Designing a nanobody against a helical CHCHD7 protein

A bulky tryptophan sits on one helix of our target, surrounded by an isoleucine, a threonine and several charged side chains. The target is coiled-coil-helix-coiled-coil-helix domain-containing protein 7 (CHCHD7) from Opiinae, and the binder is a nanobody. Every structure and outcome here is a model's prediction, and none has been measured.

The target sequence: MAKNKSEIETVRQEAILKNPCFEESEGTRKCLEKNVYDRKPCFLYFENFKRCKQFWNIVKWTRRSEGIEPELPPPDERKKIKAEFMQKLHGQ

The starting nanobody: QVQLQESGGGVVGPGGSLRLACAFSGRGFRRFTMAWFRQTPGEERDFVAAISGSGRDTSYGDFVEGRFTITRDNAKNTVNLQMNFLKPEDTADYYCAAIYVSPTNILSMYWGQGTQVTVSS

Residues are numbered sequentially along each chain, without an antibody numbering scheme. The tryptophan is the target's Trp61, which shares its helix with Ile58, Thr62, Arg64 and Glu66. The nanobody's three binding loops, CDR1, CDR2 and CDR3, all touch this helix. CDR3 and the framework also reach a later target helix carrying Ile81, Phe85, Lys88 and Leu89. Each mutant edits the running best, initially the starting nanobody, and is compared with it.

True or false: R31Y+S59A boosts affinity for the target? False; predicted affinity falls sharply. The binder's Arg31 in CDR1 had formed a salt bridge with the target's Glu66, and its Ser59 in CDR2 had rested on Trp61. The mutant has no reliable pose, so its contacts are unknown. Tyrosine cannot supply a positive charge, which may be the problem, and we keep the starting design.

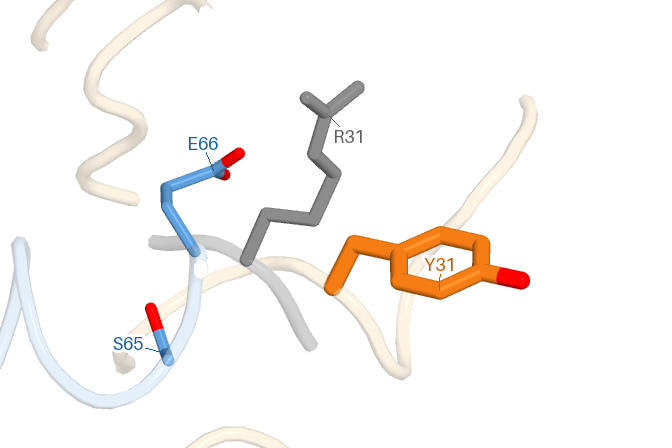
R31Y near the target's Ser65 and Glu66, with the old side chain gray, the new one orange and target residues blue. Dashes in these pictures mark polar contacts in a single prediction; the text counts only contacts that most of the models share.

Would you call I99F+V101A+P103R a gain or a loss for binding? A gain, the model says, and it becomes the running best. All three edits lie in CDR3. Phe99 covers the target's Ile58 as isoleucine did, but with a broader hydrophobic face. Ala101 meets the target's Arg63 where valine met Thr62, and Arg103 only grazes the Ile68 that proline leaned on. The binder's framework also gains packing, with Phe37 against the target's Phe85 and Phe47 against Ile58. A snugger fit is plausible, though no single edit can claim it.

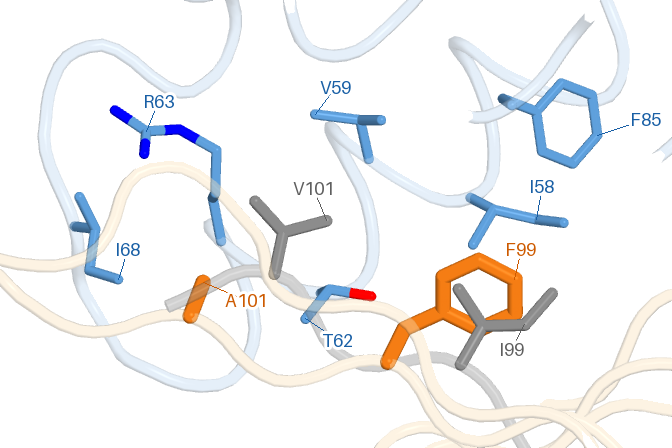
V101A and I99F among the target's Ile58, Thr62, Arg63 and Phe85.

What is I106P+M109L likely to do to binding? Likely enhance it, so both CDR3 edits are carried forward. Pro106 keeps isoleucine's contact with the target's Ile81 but gives up Pro73, Glu77 and a backbone hydrogen bond to Arg63. Leu109 lies on the target's Phe85 and Lys88, where methionine touched Phe55, Glu84 and Phe85. Proline may stiffen the loop, and leucine is a less floppy hydrophobic partner than methionine.

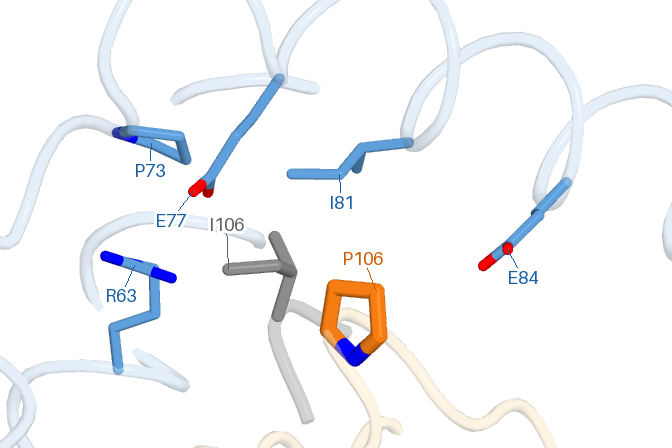
I106P beside the target's Arg63, Pro73, Glu77 and Ile81.

True or false: R31G+T33D+L107I raises affinity? False; the computed drop is large, and the pose shifts. Gly31 cannot make arginine's salt bridge with the target's Glu66. Asp33 still hydrogen-bonds to the target's Thr62 but loses threonine's packing on Ile58, while Ile107 trades the target's Phe55 for Val59 and Thr62. Losing a charge pair and putting an acid near a greasy patch could both hurt.

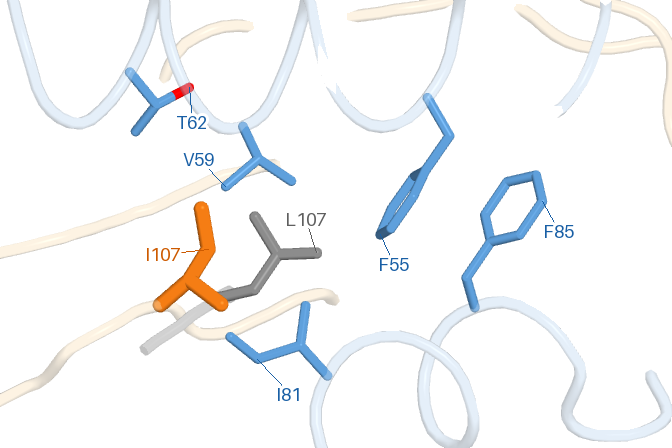
L107I with the target's Phe55, Val59, Thr62 and Ile81.

Is T33V+S52D+Y100I a gain or a loss? Seemingly neither; the prediction is a wash, and the running best stays. Val33 gives up the hydrogen bond to the target's Thr62 but packs against Ile58, Trp61 and Thr62. Asp52 stays on the target's Trp61 and adds a salt bridge to Arg64. Ile100 touches the target's Glu66 without tyrosine's hydrogen bond. These gains and losses may simply cancel.

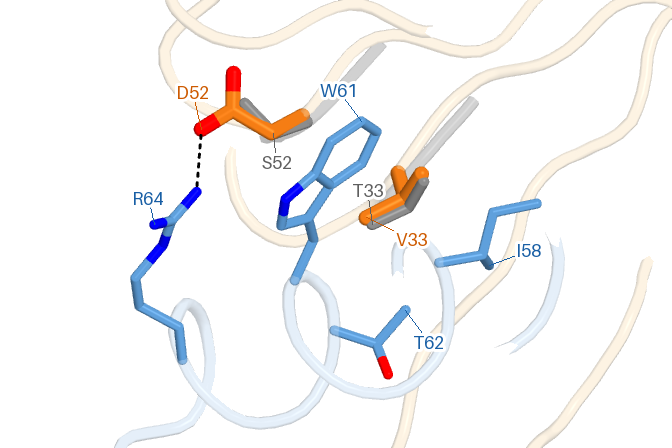
T33V and S52D facing the target's Ile58, Trp61, Thr62 and Arg64.

What should S52G+S108N+L109R do to binding? Diminish it greatly, by the model's reckoning. Gly52 all but loses serine's contact with the target's Trp61, and Asn108 loses serine's faint touch on Lys88. Arg109 occupies leucine's place against the target's Phe85 and Lys88, bringing a positive charge to a hydrophobic ring and another positive charge. That mismatch is a likely culprit, and the binder's nearby Trp111 also lets go of Lys88 and Leu89.

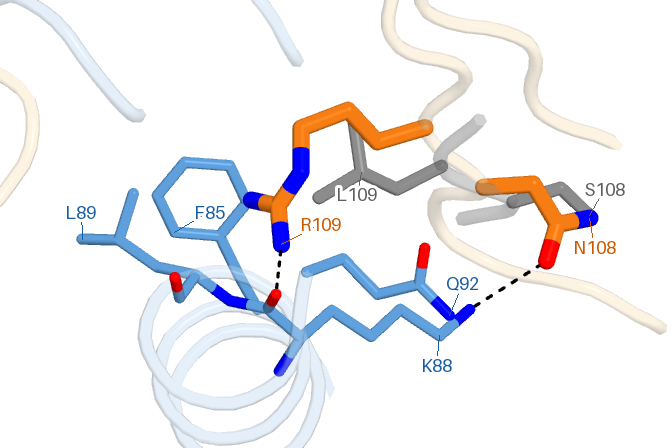
L109R and S108N near the target's Phe85, Lys88 and Leu89.

True or false: R30L+D57P+R103L improves affinity? False; predicted affinity plunges, and the model cannot place the mutant with confidence. The binder's Arg30 and Arg103 had only brushed the target, whereas its Asp57 in CDR2 had packed against Trp61 and paired with Arg64. Proline removes that charge and constrains the backbone, making it the natural suspect. The running best is unchanged.

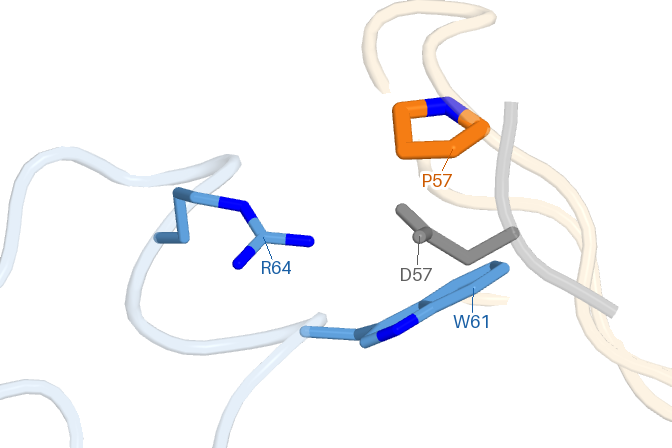
D57P next to the target's Trp61 and Arg64.

How about S52F+Y100F+L109F, gain or loss? Neither; modelled binding stays about level, and the edits are dropped. Phe52 adds the target's Ile58 to serine's Trp61 contact, and Phe109 adds Glu84 to leucine's Phe85 and Lys88. Phe100 loses tyrosine's hold on the target's Glu66. The pose shifts and the binder's Asp57 parts from Arg64, so the extra ring packing may just offset the lost polar contacts.

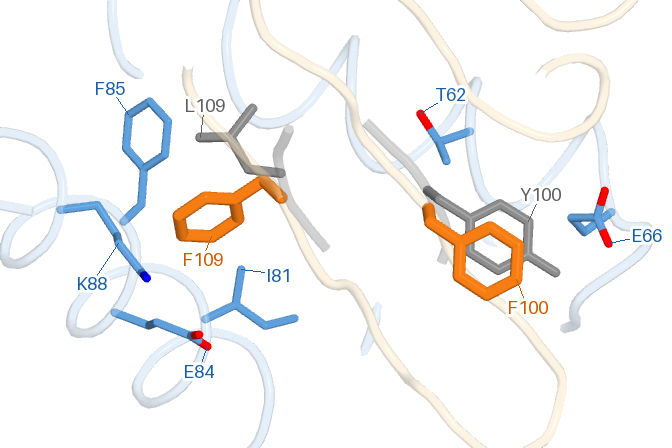
L109F and Y100F with the target's Thr62, Glu66, Glu84, Phe85 and Lys88.

What is F99I+A101V+P106I likely to do? Likely weaken binding. All three edits restore starting residues. In the running best, Phe99 spans the target's Ile58 and Phe85, one on each helix, but isoleucine reaches only Ile58. Val101, like alanine, makes just glancing contacts, and Ile106 lacks proline's packing on the target's Ile81. New hydrogen bonds from the binder's Arg103 and Asn105 apparently do not make up for the thinner packing.

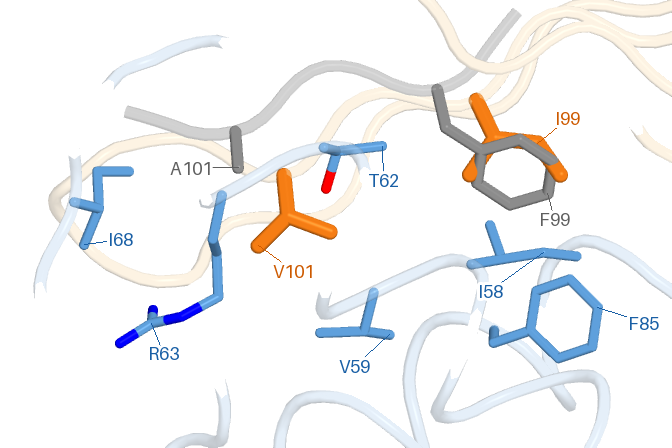
A101V and F99I alongside the target's Ile58, Thr62, Arg63 and Phe85.

True or false: S52L+Y100Q+L109Y strengthens binding? False; predicted affinity goes down. Leu52 takes over serine's contact with the target's Trp61, while Gln100 loses tyrosine's bond to Glu66. Tyr109 keeps leucine's contacts and adds hydrogen bonds to the backbone of the target's later helix. However, the binder's Thr33 and Ala50 come off Ile58, and its Phe37 leaves Leu89 for Ile58. Local gains may come at the expense of the wider fit.

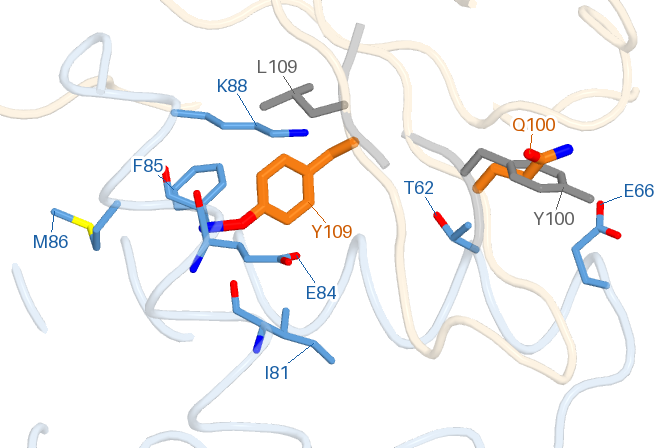
L109Y and Y100Q with the target's Glu66, Ile81, Glu84, Phe85 and Lys88.

Would you expect a gain or a loss from D57E+Y100R+S108Q? The model sees a wash, so the running best stands. Glu57 preserves aspartate's packing on the target's Trp61 and its salt bridge to Arg64, suggesting that either acid fits. Arg100 replaces tyrosine's hydrogen bond to the target's Glu66 with a salt bridge. Gln108, like serine, only skims the target's Lys88.

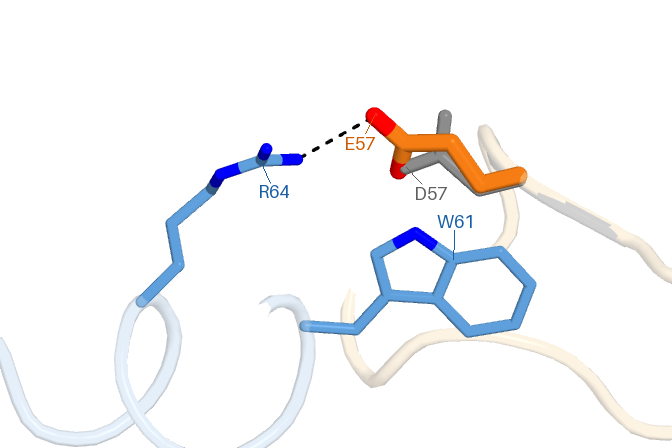
D57E beside the target's Trp61 and Arg64.

What will D57R+F99R+L109Y probably do to binding? Probably reduce it severely, and no trustworthy pose emerges. The binder's Asp57 had paired with the target's Arg64, Phe99 had bridged Ile58 and Phe85, and Leu109 had rested on Phe85 and Lys88. In that arrangement, Arg57 would face a like charge and Arg99 would push a charge into a hydrophobic patch. Either could explain the result.

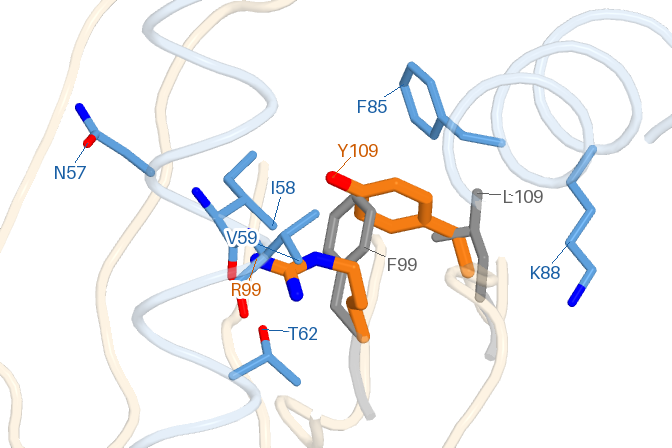
F99R and L109Y, laid onto the running best's pose, with the target's Ile58, Thr62, Phe85 and Lys88.

True or false: D57M+F99M+S102R lifts affinity? False; it is predicted to fall a long way. Met57 lies against the target's Trp61 and Arg64 but cannot form aspartate's salt bridge. Met99 holds the target's Ile58 and misses Phe85, while Arg102 is as distant from Ile68 as serine was. Hydrophobicity alone seems a poor substitute for the acid and the ring.

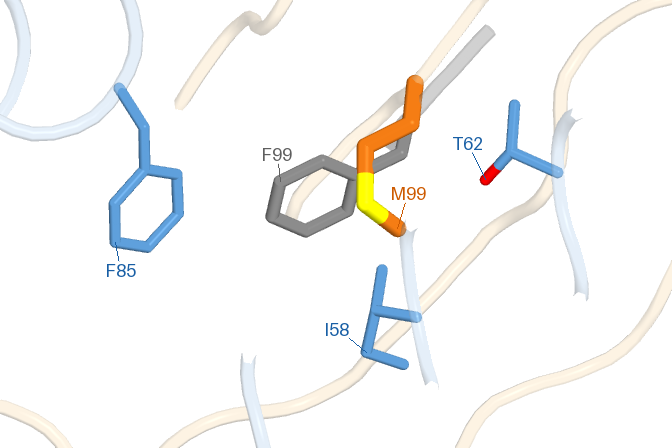
F99M near the target's Ile58, Thr62 and Phe85.

Is S108D+L109V a gain or a loss, in your view? Seemingly neither in the model, and we leave it behind. Asp108 turns serine's slight contact with the target's Lys88 into a salt bridge. The shorter Val109 keeps Lys88 but no longer reaches the target's Phe85, and the binder's Tyr100 slips off Glu66. The new charge pair may be paying for those losses.

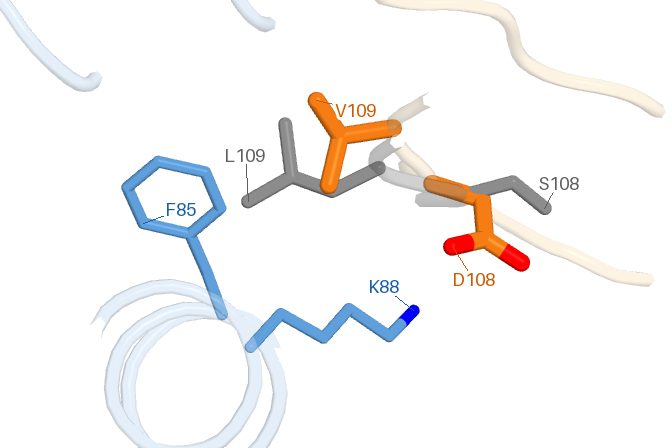
L109V and S108D against the target's Phe85 and Lys88.

What is S52T+S59I+L107P likely to do to binding? Likely diminish it, and by a lot. Thr52 keeps serine's contact with the target's Trp61, and Ile59 settles on that ring where serine hardly reached. Pro107 retains the target's Ile81 but swaps leucine's Phe55 for Pro73. The pose shifts, and the binder's Arg31 loses its salt bridge to Glu66. Two consecutive prolines may bend CDR3 unfavorably, though crowding at Trp61 is also possible.

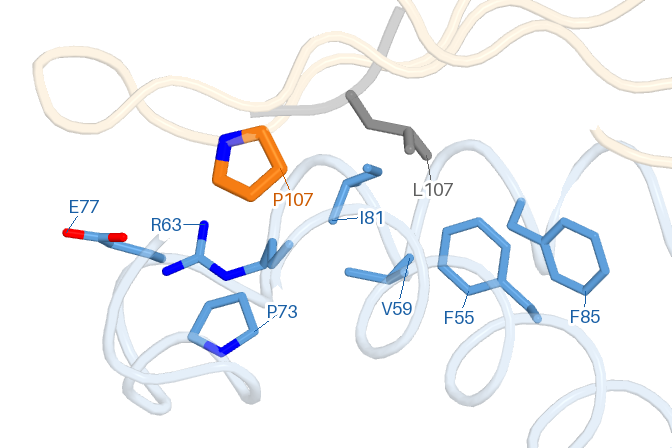
L107P among the target's Phe55, Pro73, Ile81 and Phe85.

True or false: F99N+L109M increases affinity? False; the computed loss is large. Asn99 still touches the target's Ile58 but loses Phe85, leaving a polar amide where a hydrophobic ring sat. Met109 makes the same contacts as leucine, with the target's Phe85 and Lys88, and earlier running bests carried it. That points toward position 99, without proving it.

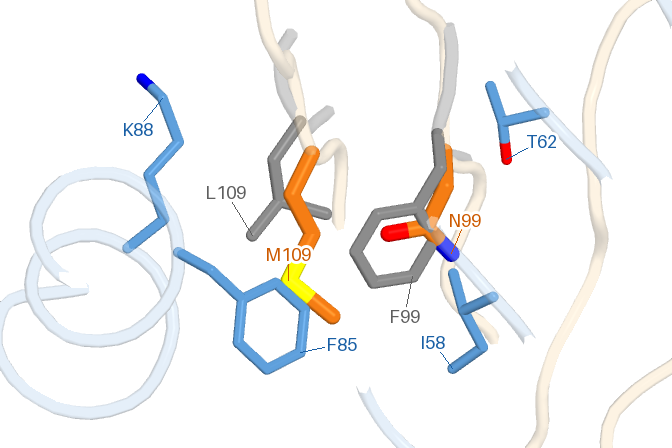
F99N and L109M with the target's Ile58, Thr62, Phe85 and Lys88.

Would you judge D57I+R103L a gain or a loss? A heavy loss, as modelled. Ile57 keeps the target's Trp61 but forfeits aspartate's salt bridge to Arg64, while Leu103 packs against the Ile68 that arginine only skirted. The pose moves, pulling the binder's Thr33 off Ile58 and its Phe37 off Leu89. The result fits a preference for an acid at position 57, though Leu103 could share the blame.

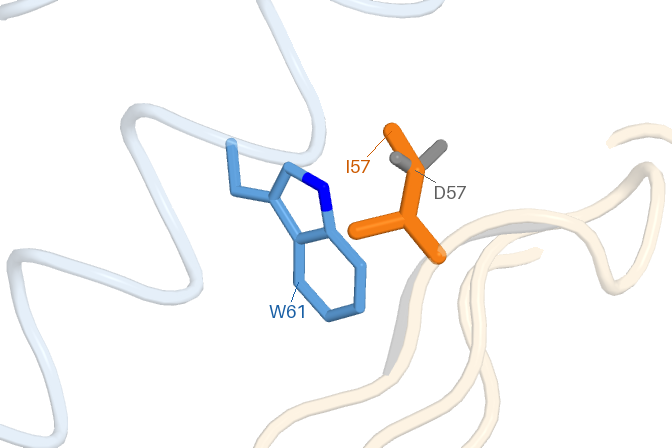
D57I by the target's Trp61, with the old binder laid onto the new pose.

What is F32A+Y100R+S108Q likely to do? Likely enhance binding, and it becomes the running best. Arg100 forms a salt bridge with the target's Glu66 in place of tyrosine's hydrogen bond, and the binder's Ala101 adds a backbone hydrogen bond to the same glutamate. Gln108 grazes the target's Lys88 as serine did. Position 32 in CDR1 has no steady target contact before or after. Since Y100R+S108Q was a wash alongside D57E, either F32A helps indirectly or D57E hid a benefit; the contacts cannot say which.

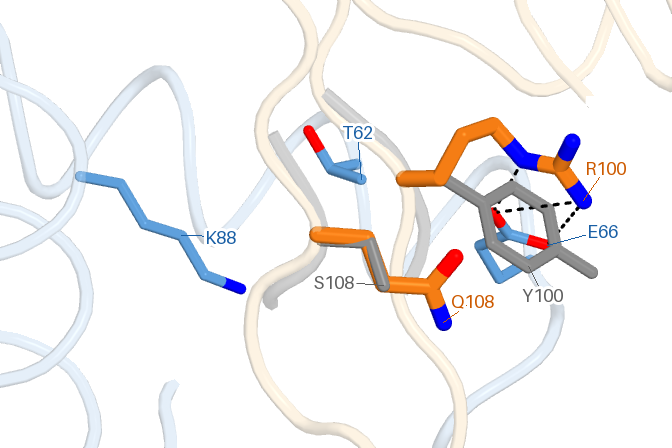
Y100R and S108Q with the target's Thr62, Glu66 and Lys88.

True or false: R31G+T58V+R100Y boosts affinity? False; predicted affinity goes down. Gly31 and Tyr100 make only fleeting contact with the target's Glu66, where both arginines had formed salt bridges. The binder's Val58, like the threonine before it, hardly reaches Trp61. Leaving the glutamate without its positive partners is the simplest explanation.

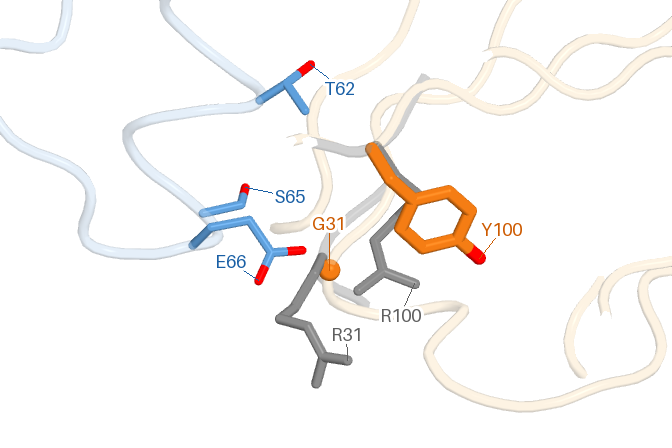
R31G and R100Y near the target's Thr62, Ser65 and Glu66.

The best design overall therefore carries F32A+I99F+Y100R+V101A+P103R+I106P+S108Q+M109L. It is predicted to bind far better than the start, with a confidently modelled interface.

Its sequence: QVQLQESGGGVVGPGGSLRLACAFSGRGFRRATMAWFRQTPGEERDFVAAISGSGRDTSYGDFVEGRFTITRDNAKNTVNLQMNFLKPEDTADYYCAAFRASRTNPLQLYWGQGTQVTVSS

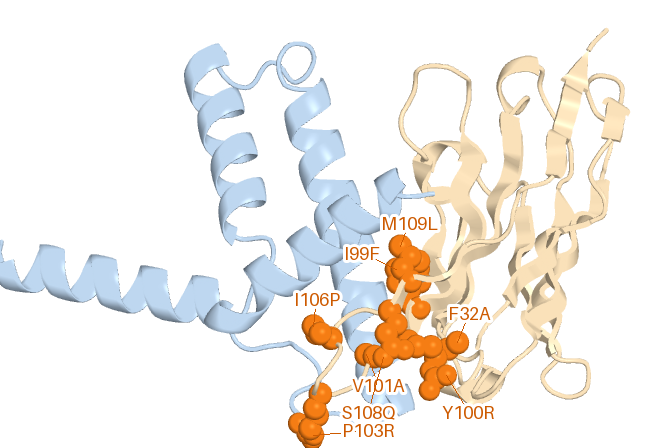
The final complex, with the target pale blue, the binder pale orange and side chains that differ from the start as orange spheres.

So what does this target want? The predictions favor a hydrophobic surface across both helices, with matching charges at its edges. Because every mutant combines edits, preferences at single positions remain inferences. At the center, the binder's Phe99 bridges the target's Ile58 and Phe85, and every mutant that replaces this ring fares worse. The binder's Pro106 rests on the target's Ile81, while Leu107 and Leu109 cover Phe85. Position 109 also appears to tolerate phenylalanine or valine. From the binder's framework, Phe37, Phe47 and Trp111 extend the packing over the target's Ile58, Phe85 and Leu89.

At the edges, the predictions favor positive charge toward the target's Glu66, supplied by the binder's Arg31 and Arg100, with the firmer case for Arg31. They also favor an acid at binder position 57, beside the target's Trp61 and Arg64. That salt bridge is absent from the final model, so it may not be the whole reason. Serines at binder positions 52 and 59 suffice against Trp61, and Thr33 both packs on the target's Ile58 and hydrogen-bonds to Thr62.

The predictions argue against polar or charged side chains at binder position 99, arginine at 109, anything but an acid at 57, and giving up Arg31 or Leu107. They also give little reason to add bulk against the target's Trp61, since no mutant that does so comes out ahead.